Designing a minibinder for a bacterial isoleucine–tRNA ligase

The surface covered by the binder is a largely helical patch, part nonpolar and part charged, on isoleucine–tRNA ligase from Firmicutes bacterium CAG:124. The binder, a 66-residue minibinder, meets it mainly with its third and fourth helices. All structures and binding effects described here are predicted, not measured.

Target sequence: MNRPYADYALNDKAMEKWDTIIRLRDDVNAVLETARADKKIGKALEAHVSLHADDDAAAQALLSTIGVSLAEVFIVSDCNITTAEPAAESTVGKGSNFPGLTVEVSEANGAKCERCWMQSPKVGEDPNHPTLCPRCANVVSKLPQF

Starting binder: SIFLEDFTPEEKEEIFGSGDPIIHLFLREMERLVAGIPSEEERRRIIRNLFRRFLRRWRRRRRRRQ

Predicted structure:
């Protein structure tokens, strides 16, 4: 083996992190499917996901994801980690990978951005782009011409 | 670019045509992880190795969902 020792440690750490992310996504997707079956959402982009860590293993899994946009991973409008009680009307469940991870799915707040389809209360903050979220409004404003 | 040359057209469609956001999220983080390495060739070699390892895991989980 001719690789430096630092490169080997970097490889293993990265692979463990991204395996955790894929396993977390499988658990979230299971609850998103329940919410779709119950007609609480139509598509994942209509969802807000709240994650509750009930044990140390789930908490460590969530900590390992720092720096990664979980909303993008799950293809949902918003995602947060919370200790608050789940809302009565939300869909709550668990997957098979992390027994201490409780997933709460509710409807995302706000209007649908017509460019990215994510739902946000901030759609229309730029009056020049009343149907776009701030990120998409900024992107479109920087294009030379349509 | 260099990753596109490493794959057959069928593999490109499986991976980059999947629409799975985790592909670009992984690659973006690997670029940040190796940014401190001065050699561009070494950065690309490390990312290529990591990406192939990631893809083995990613493909395995896609088959289980089918």

Each candidate is made from, and compared with, the working design, the best so far. Residues belong to the binder unless marked as the target's.

1. The predicted effect of Glu29 to Arg, Leu50 to Ala and Arg61 to Leu is much weaker binding. The binder shifts, and salt bridges from Glu29 to target Lys17 and from Arg61 to target Asp26 disappear. Ala50 touches target Ala9, whereas leucine lay against target Asn11 and Met15. No single mutation can be blamed.

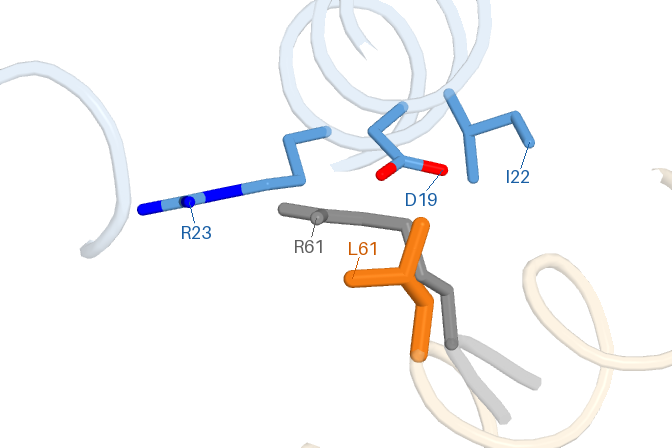
Arg61 to Leu near target Asp19, Ile22 and Arg23, with the old binder overlaid on the new pose (old side chain gray, new orange, target blue). Only one of the repeated predictions is pictured each time, with dashes for its possible hydrogen bonds; some don't hold up in repeat predictions, and the text doesn't count them.

2. Once Arg45 to Met and Arg57 to Lys are in the sequence, predicted affinity is about the same. Position 45 gives up only a glancing contact with target Asp7. Position 57 trades packing against target Met15 for a salt bridge to target Asp19, and the changes may offset each other.

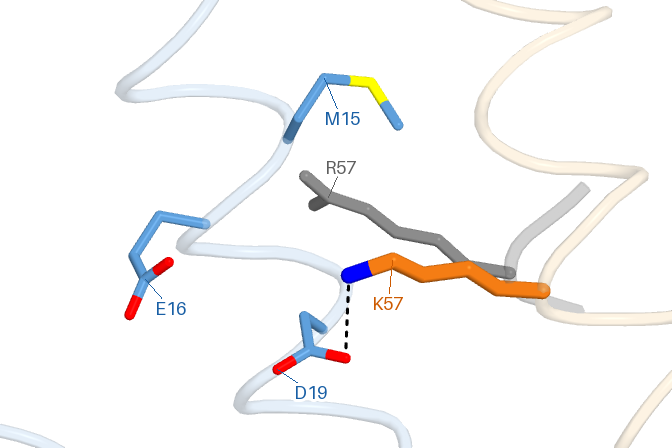
Arg57 to Lys near target Met15, Glu16 and Asp19.

3. With Glu29 to Arg and Arg65 to Leu, the prediction falls far below the working design. No reliable pose emerges. Glu29 had paired with target Lys17, and Arg65 with target Asp26. Both losing candidates so far carry Arg29, which suggests that a positive charge beside target Lys17 is unwelcome.

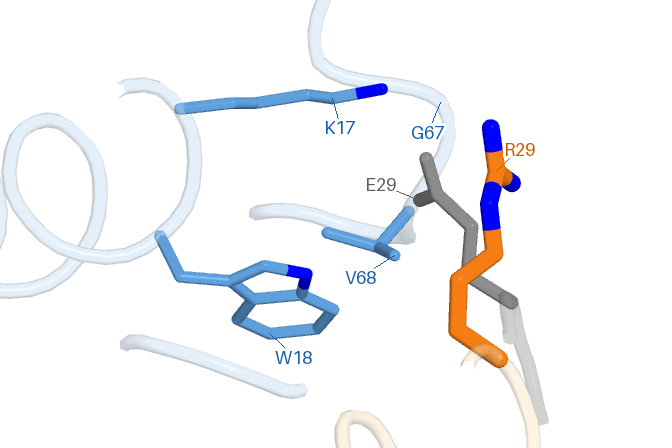
Glu29 to Arg near target Lys17, Trp18, Gly67 and Val68.

4. The mutant with Pro21 to Val and Ile46 to Tyr looks, in the model, no better or worse. Valine, also small and nonpolar, inherits the proline's contact with target Ile75. Position 46, which only grazed target Asn11, now rests against target Tyr5 without evident net benefit.

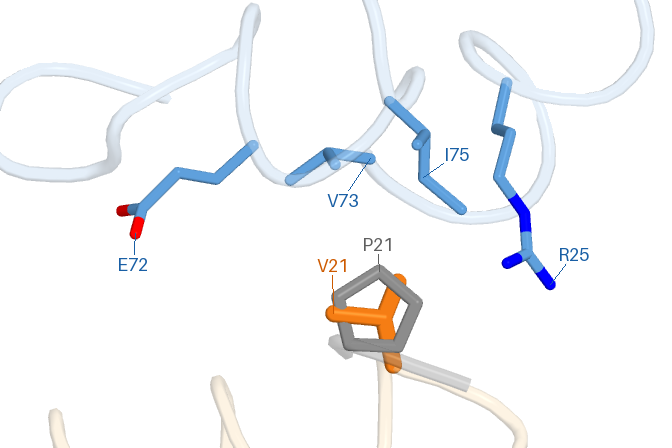
Pro21 to Val near target Arg25, Glu72, Val73 and Ile75.

5. If Phe26 to Glu and Arg61 to Tyr are tested together, they are expected to come out far behind. The binder shifts. Glu26 hydrogen-bonds to target Tyr8 and Trp18, and Tyr61 to target Asp19. These bonds apparently cannot repay the losses, which include the phenyl ring against target Met15 and Trp18 and the salt bridges from positions 29 and 61.

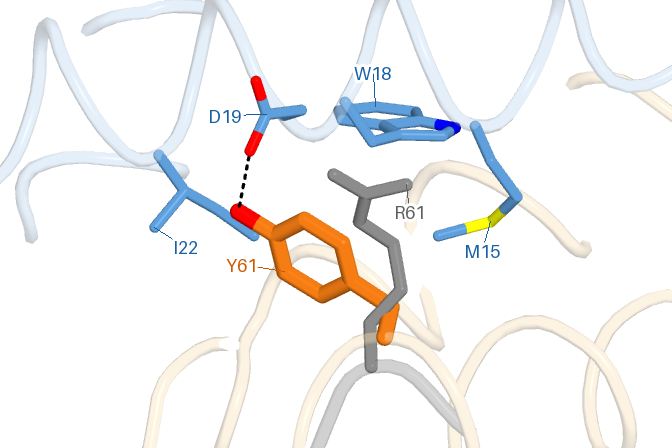
Arg61 to Tyr near target Met15, Trp18, Asp19 and Ile22, with the old binder overlaid on the new pose.

6. The expected effect of Phe26 to Gly, Leu33 to Met and Arg57 to Thr is weaker binding. Met33 keeps target Leu10 and adds target Ala14, while position 57 moves from target Met15 to Asp19. Gly26 hardly reaches target Trp18, so the missing ring is again a plausible cost.

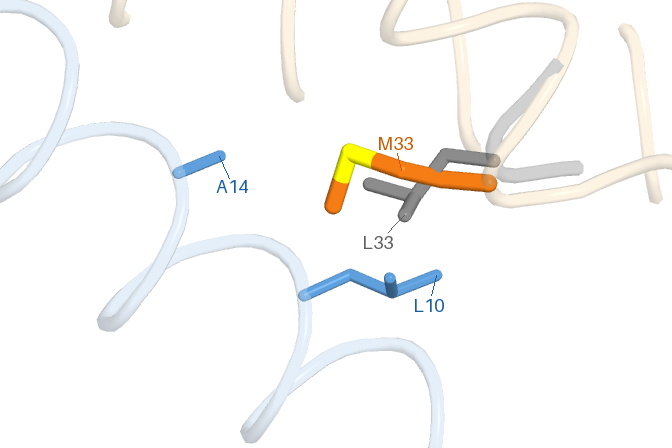
Leu33 to Met near target Leu10 and Ala14.

7. With Ile22 to Leu and Arg57 to Leu in place, predicted affinity is higher, and this becomes the working design. Leu22 keeps target Arg25 but exchanges target Trp18 and Ile22 for Val73. Leu57 lies against target Asp19 rather than Met15. Leucine favors helices and may fit better, but the contacts do not reveal which mutation helps.

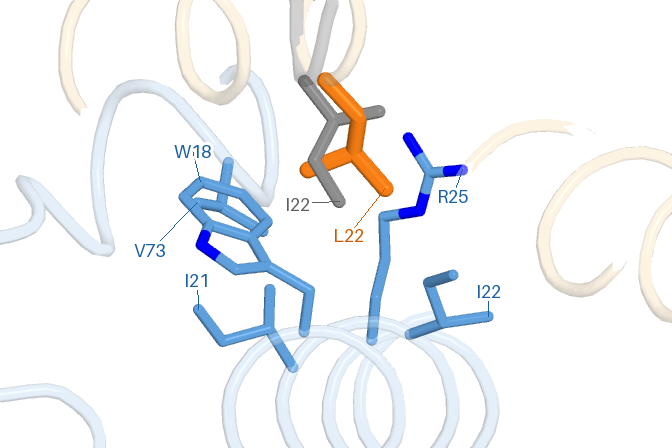
Ile22 to Leu near target Trp18, Ile21, Ile22, Arg25 and Val73.

8. Pro21 to Lys with Glu29 to Val is predicted to rank far below the working design. The binder cannot be placed with confidence. Lysine brings charge to a position that lay against nonpolar target Ile75, and valine cannot pair with target Lys17. Either could be responsible.

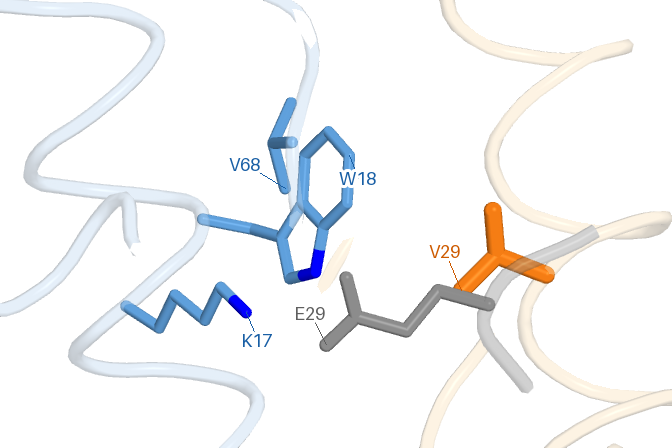
Glu29 to Val near target Lys17, Trp18 and Val68, overlaid on the earlier design's pose.

9. The mutant with Asp20 to Val and Arg61 to Phe looks like a large step backward in the model. Val20 makes no lasting contact, whereas aspartate paired with target Arg25. Phe61 still lies against target Ile22 and Arg23, but forfeits the salt bridge to target Asp26 and a hydrogen bond to target Asn97. Nonpolar groups probably suit these charged surroundings poorly.

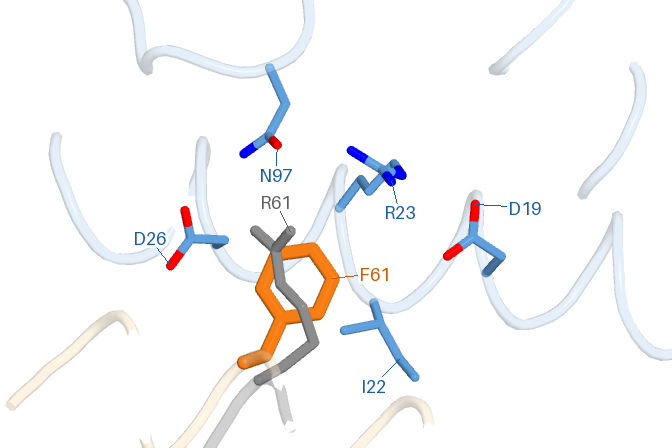
Arg61 to Phe near target Asp19, Ile22, Arg23, Asp26 and Asn97.

10. If Leu22 to Phe and Trp58 to Glu are tested, they are expected to fall behind. Phe22 leaves target Val73 and reaches target Trp18, Ile21 and Ile22. Glu58 sets a charge against target Ile22, which tryptophan only brushed. Elsewhere, Glu29 loses target Lys17 and Phe54 loses target Trp18, so the new packing may come at its neighbors' expense.

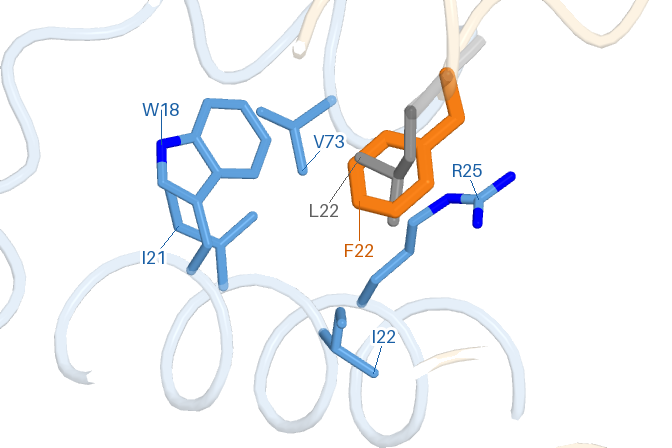
Leu22 to Phe near target Trp18, Ile21, Ile22, Arg25 and Val73.

11. The computed effect of Leu25 to Trp and Phe26 to Leu is much weaker binding. Trp25 retains target Trp18, Glu72 and Val73 and adds target Ile21. Leu26 keeps target Trp18 but loses target Met15, as does Leu50. Nonpolar character alone seems insufficient here; size and shape probably matter too.

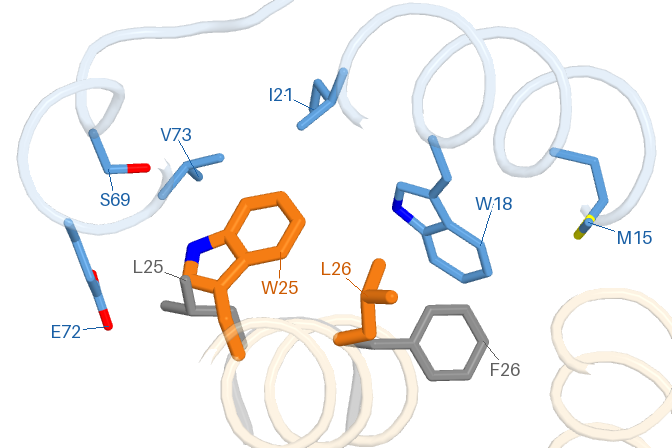
Leu25 to Trp and Phe26 to Leu near target Met15, Trp18, Ile21, Ser69, Glu72 and Val73.

12. Once Arg28 to Asp and Leu57 to Phe are introduced, predicted affinity is much lower. Position 28 loses its salt bridge to target Glu72 and now carries the same charge as that former partner, which may be unfavorable. Position 57 shifts from target Asp19 to Met15. The two effects cannot be separated.

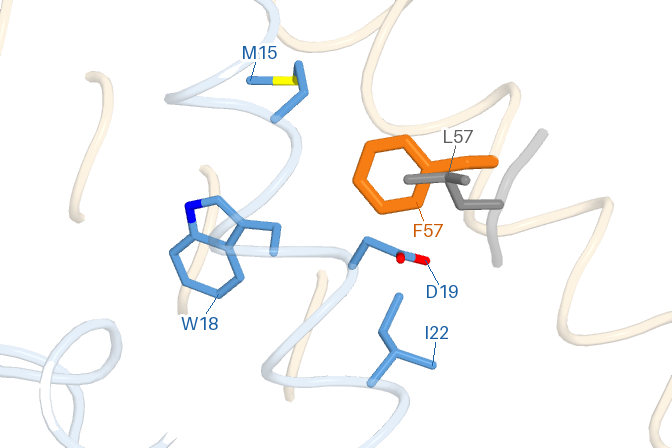
Leu57 to Phe near target Met15, Trp18, Asp19 and Ile22.

13. With Arg28 to Lys and Glu29 to Asp, the prediction rises above the working design, and both mutations are kept. The shorter Asp29 preserves the salt bridge to target Lys17 and the packing against target Trp18, while adding a hydrogen bond to that tryptophan, a plausible source of the gain. Arg32 now hydrogen-bonds to the backbone of target Gly67. Lys28 holds no steady contact, so the bridge to target Glu72 appears dispensable.

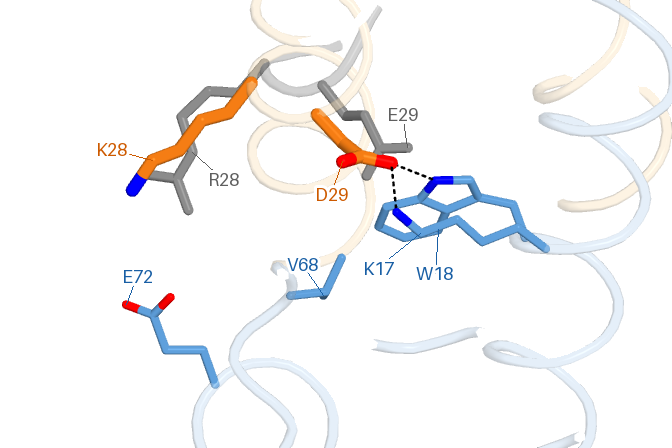
Glu29 to Asp and Arg28 to Lys near target Lys17, Trp18, Val68 and Glu72.

14. The mutant with Glu42 to Arg and Arg65 to Gln looks essentially unchanged in the model. Glu42 paired with target Arg3 but also sat near the like charge of target Asp7; arginine engages neither, so the losses may cancel. Position 65, by now without a steady partner, merely skims target Asp26 as glutamine.

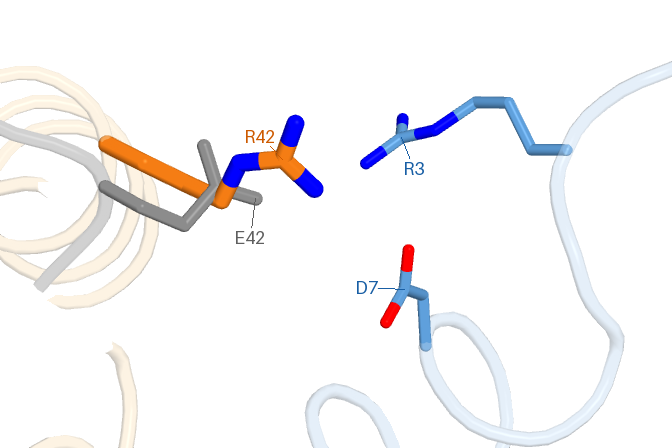
Glu42 to Arg near target Arg3 and Asp7.

15. If Leu22 to Gln, Leu25 to Asn and Leu57 to Phe are tested, they are expected to trail by a wide margin. No dependable pose is found. Leu22 and Leu25 had together covered target Val73, with Leu25 also against target Trp18, and polar amides probably suit that patch badly. Phe57, replacing the leucine beside target Asp19, may contribute.

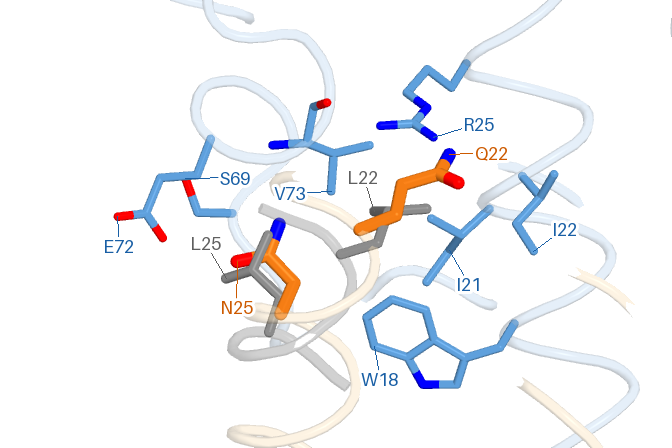
Leu22 to Gln and Leu25 to Asn near target Trp18, Ile21, Ile22, Arg25, Ser69, Glu72 and Val73, overlaid on the earlier design's pose.

16. The predicted effect of Leu33 to Ala, Leu50 to Ser and Leu57 to Glu is much weaker binding. Ala33 scarcely reaches target Leu10. Ser50 replaces packing against target Asn11 and Met15 with a hydrogen bond to the asparagine. Glu57 puts a negative charge beside target Asp19, where repulsion is plausible.

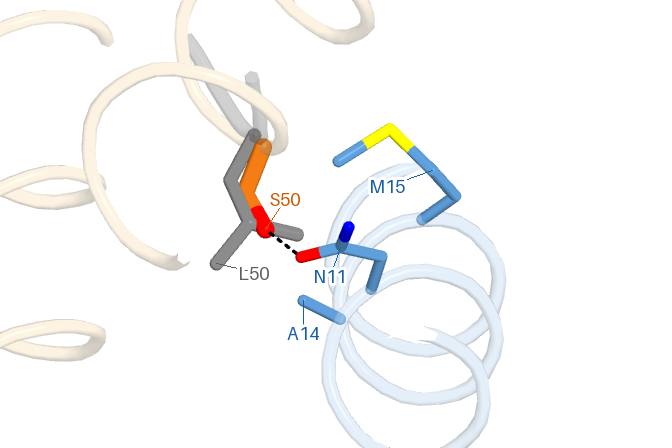
Leu50 to Ser near target Asn11, Ala14 and Met15.

17. Once Leu50 to Gly, Arg61 to Ser and Arg65 to Gln are in the sequence, predicted affinity is higher, and all three are kept. Gly50 only brushes target Asn11 and Met15. Ser61 gives up salt bridges to target Asp19 and Asp26, although it also removes a positive charge near target Arg23. Gln65, part of a level result earlier, just touches target Asp26. Meanwhile, Leu22 gains target Ile22, Arg53 packs against target Asp12, and Ile46 forms a backbone hydrogen bond with target Asn11. Smaller side chains may let the helix settle closer, but the contacts explain the gain only partly.

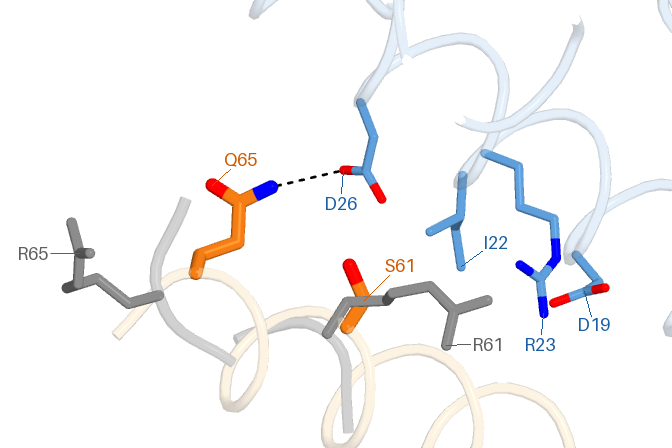
Arg61 to Ser and Arg65 to Gln near target Asp19, Ile22, Arg23 and Asp26.

Candidate 17 is the best design overall. It has a confidently modelled interface and is predicted to bind far better than the start. It carries Leu22, Lys28, Asp29, Gly50, Leu57, Ser61 and Gln65.

Final binder: SIFLEDFTPEEKEEIFGSGDPLIHLFLKDMERLVAGIPSEEERRRIIRNGFRRFLRLWRRSRRRQQ

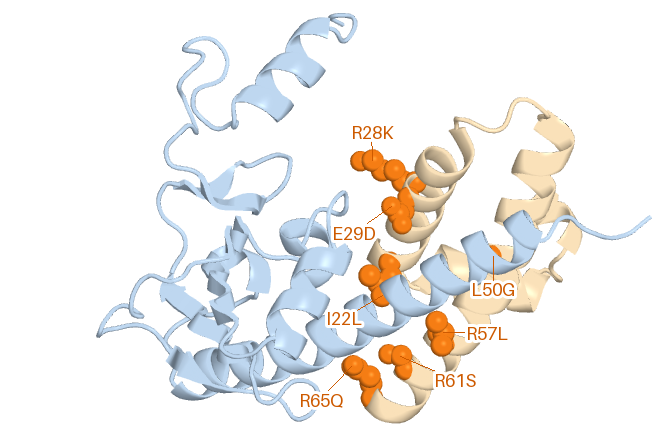
The final complex, with the target pale blue, the binder pale orange and side chains that differ from the start as orange spheres.

Because mutations always came in groups, preferences at single positions remain inferences. The predictions favor a closely fitted nonpolar center: Phe26 and Phe54 against target Met15 and Trp18, Leu22 and Leu25 over target Val73, and Leu57 beside target Met15 and Asp19. At its edges, proline or valine at 21 meets target Ile75, and Leu33 meets target Leu10.

Around this center, they favor an acid at 29, preferably aspartate, to engage target Lys17 and Trp18, and the retention of Asp20 opposite target Arg25. Arg53 and Arg64 pair with target Asp12 and Asp26 in the final model. Gly50 and Ser61 do well together, although alanine and serine at 50 appear in losing candidates, so smallness is no guarantee.

The predictions argue against replacing Phe26, removing the acid at 29, placing polar or aromatic residues at 22 and 25, introducing acids at 28 or 57, and using phenylalanine at 57 or large uncharged side chains at 61. Added contacts count for little in these models when the packing and charge pairing around target Trp18 are disturbed.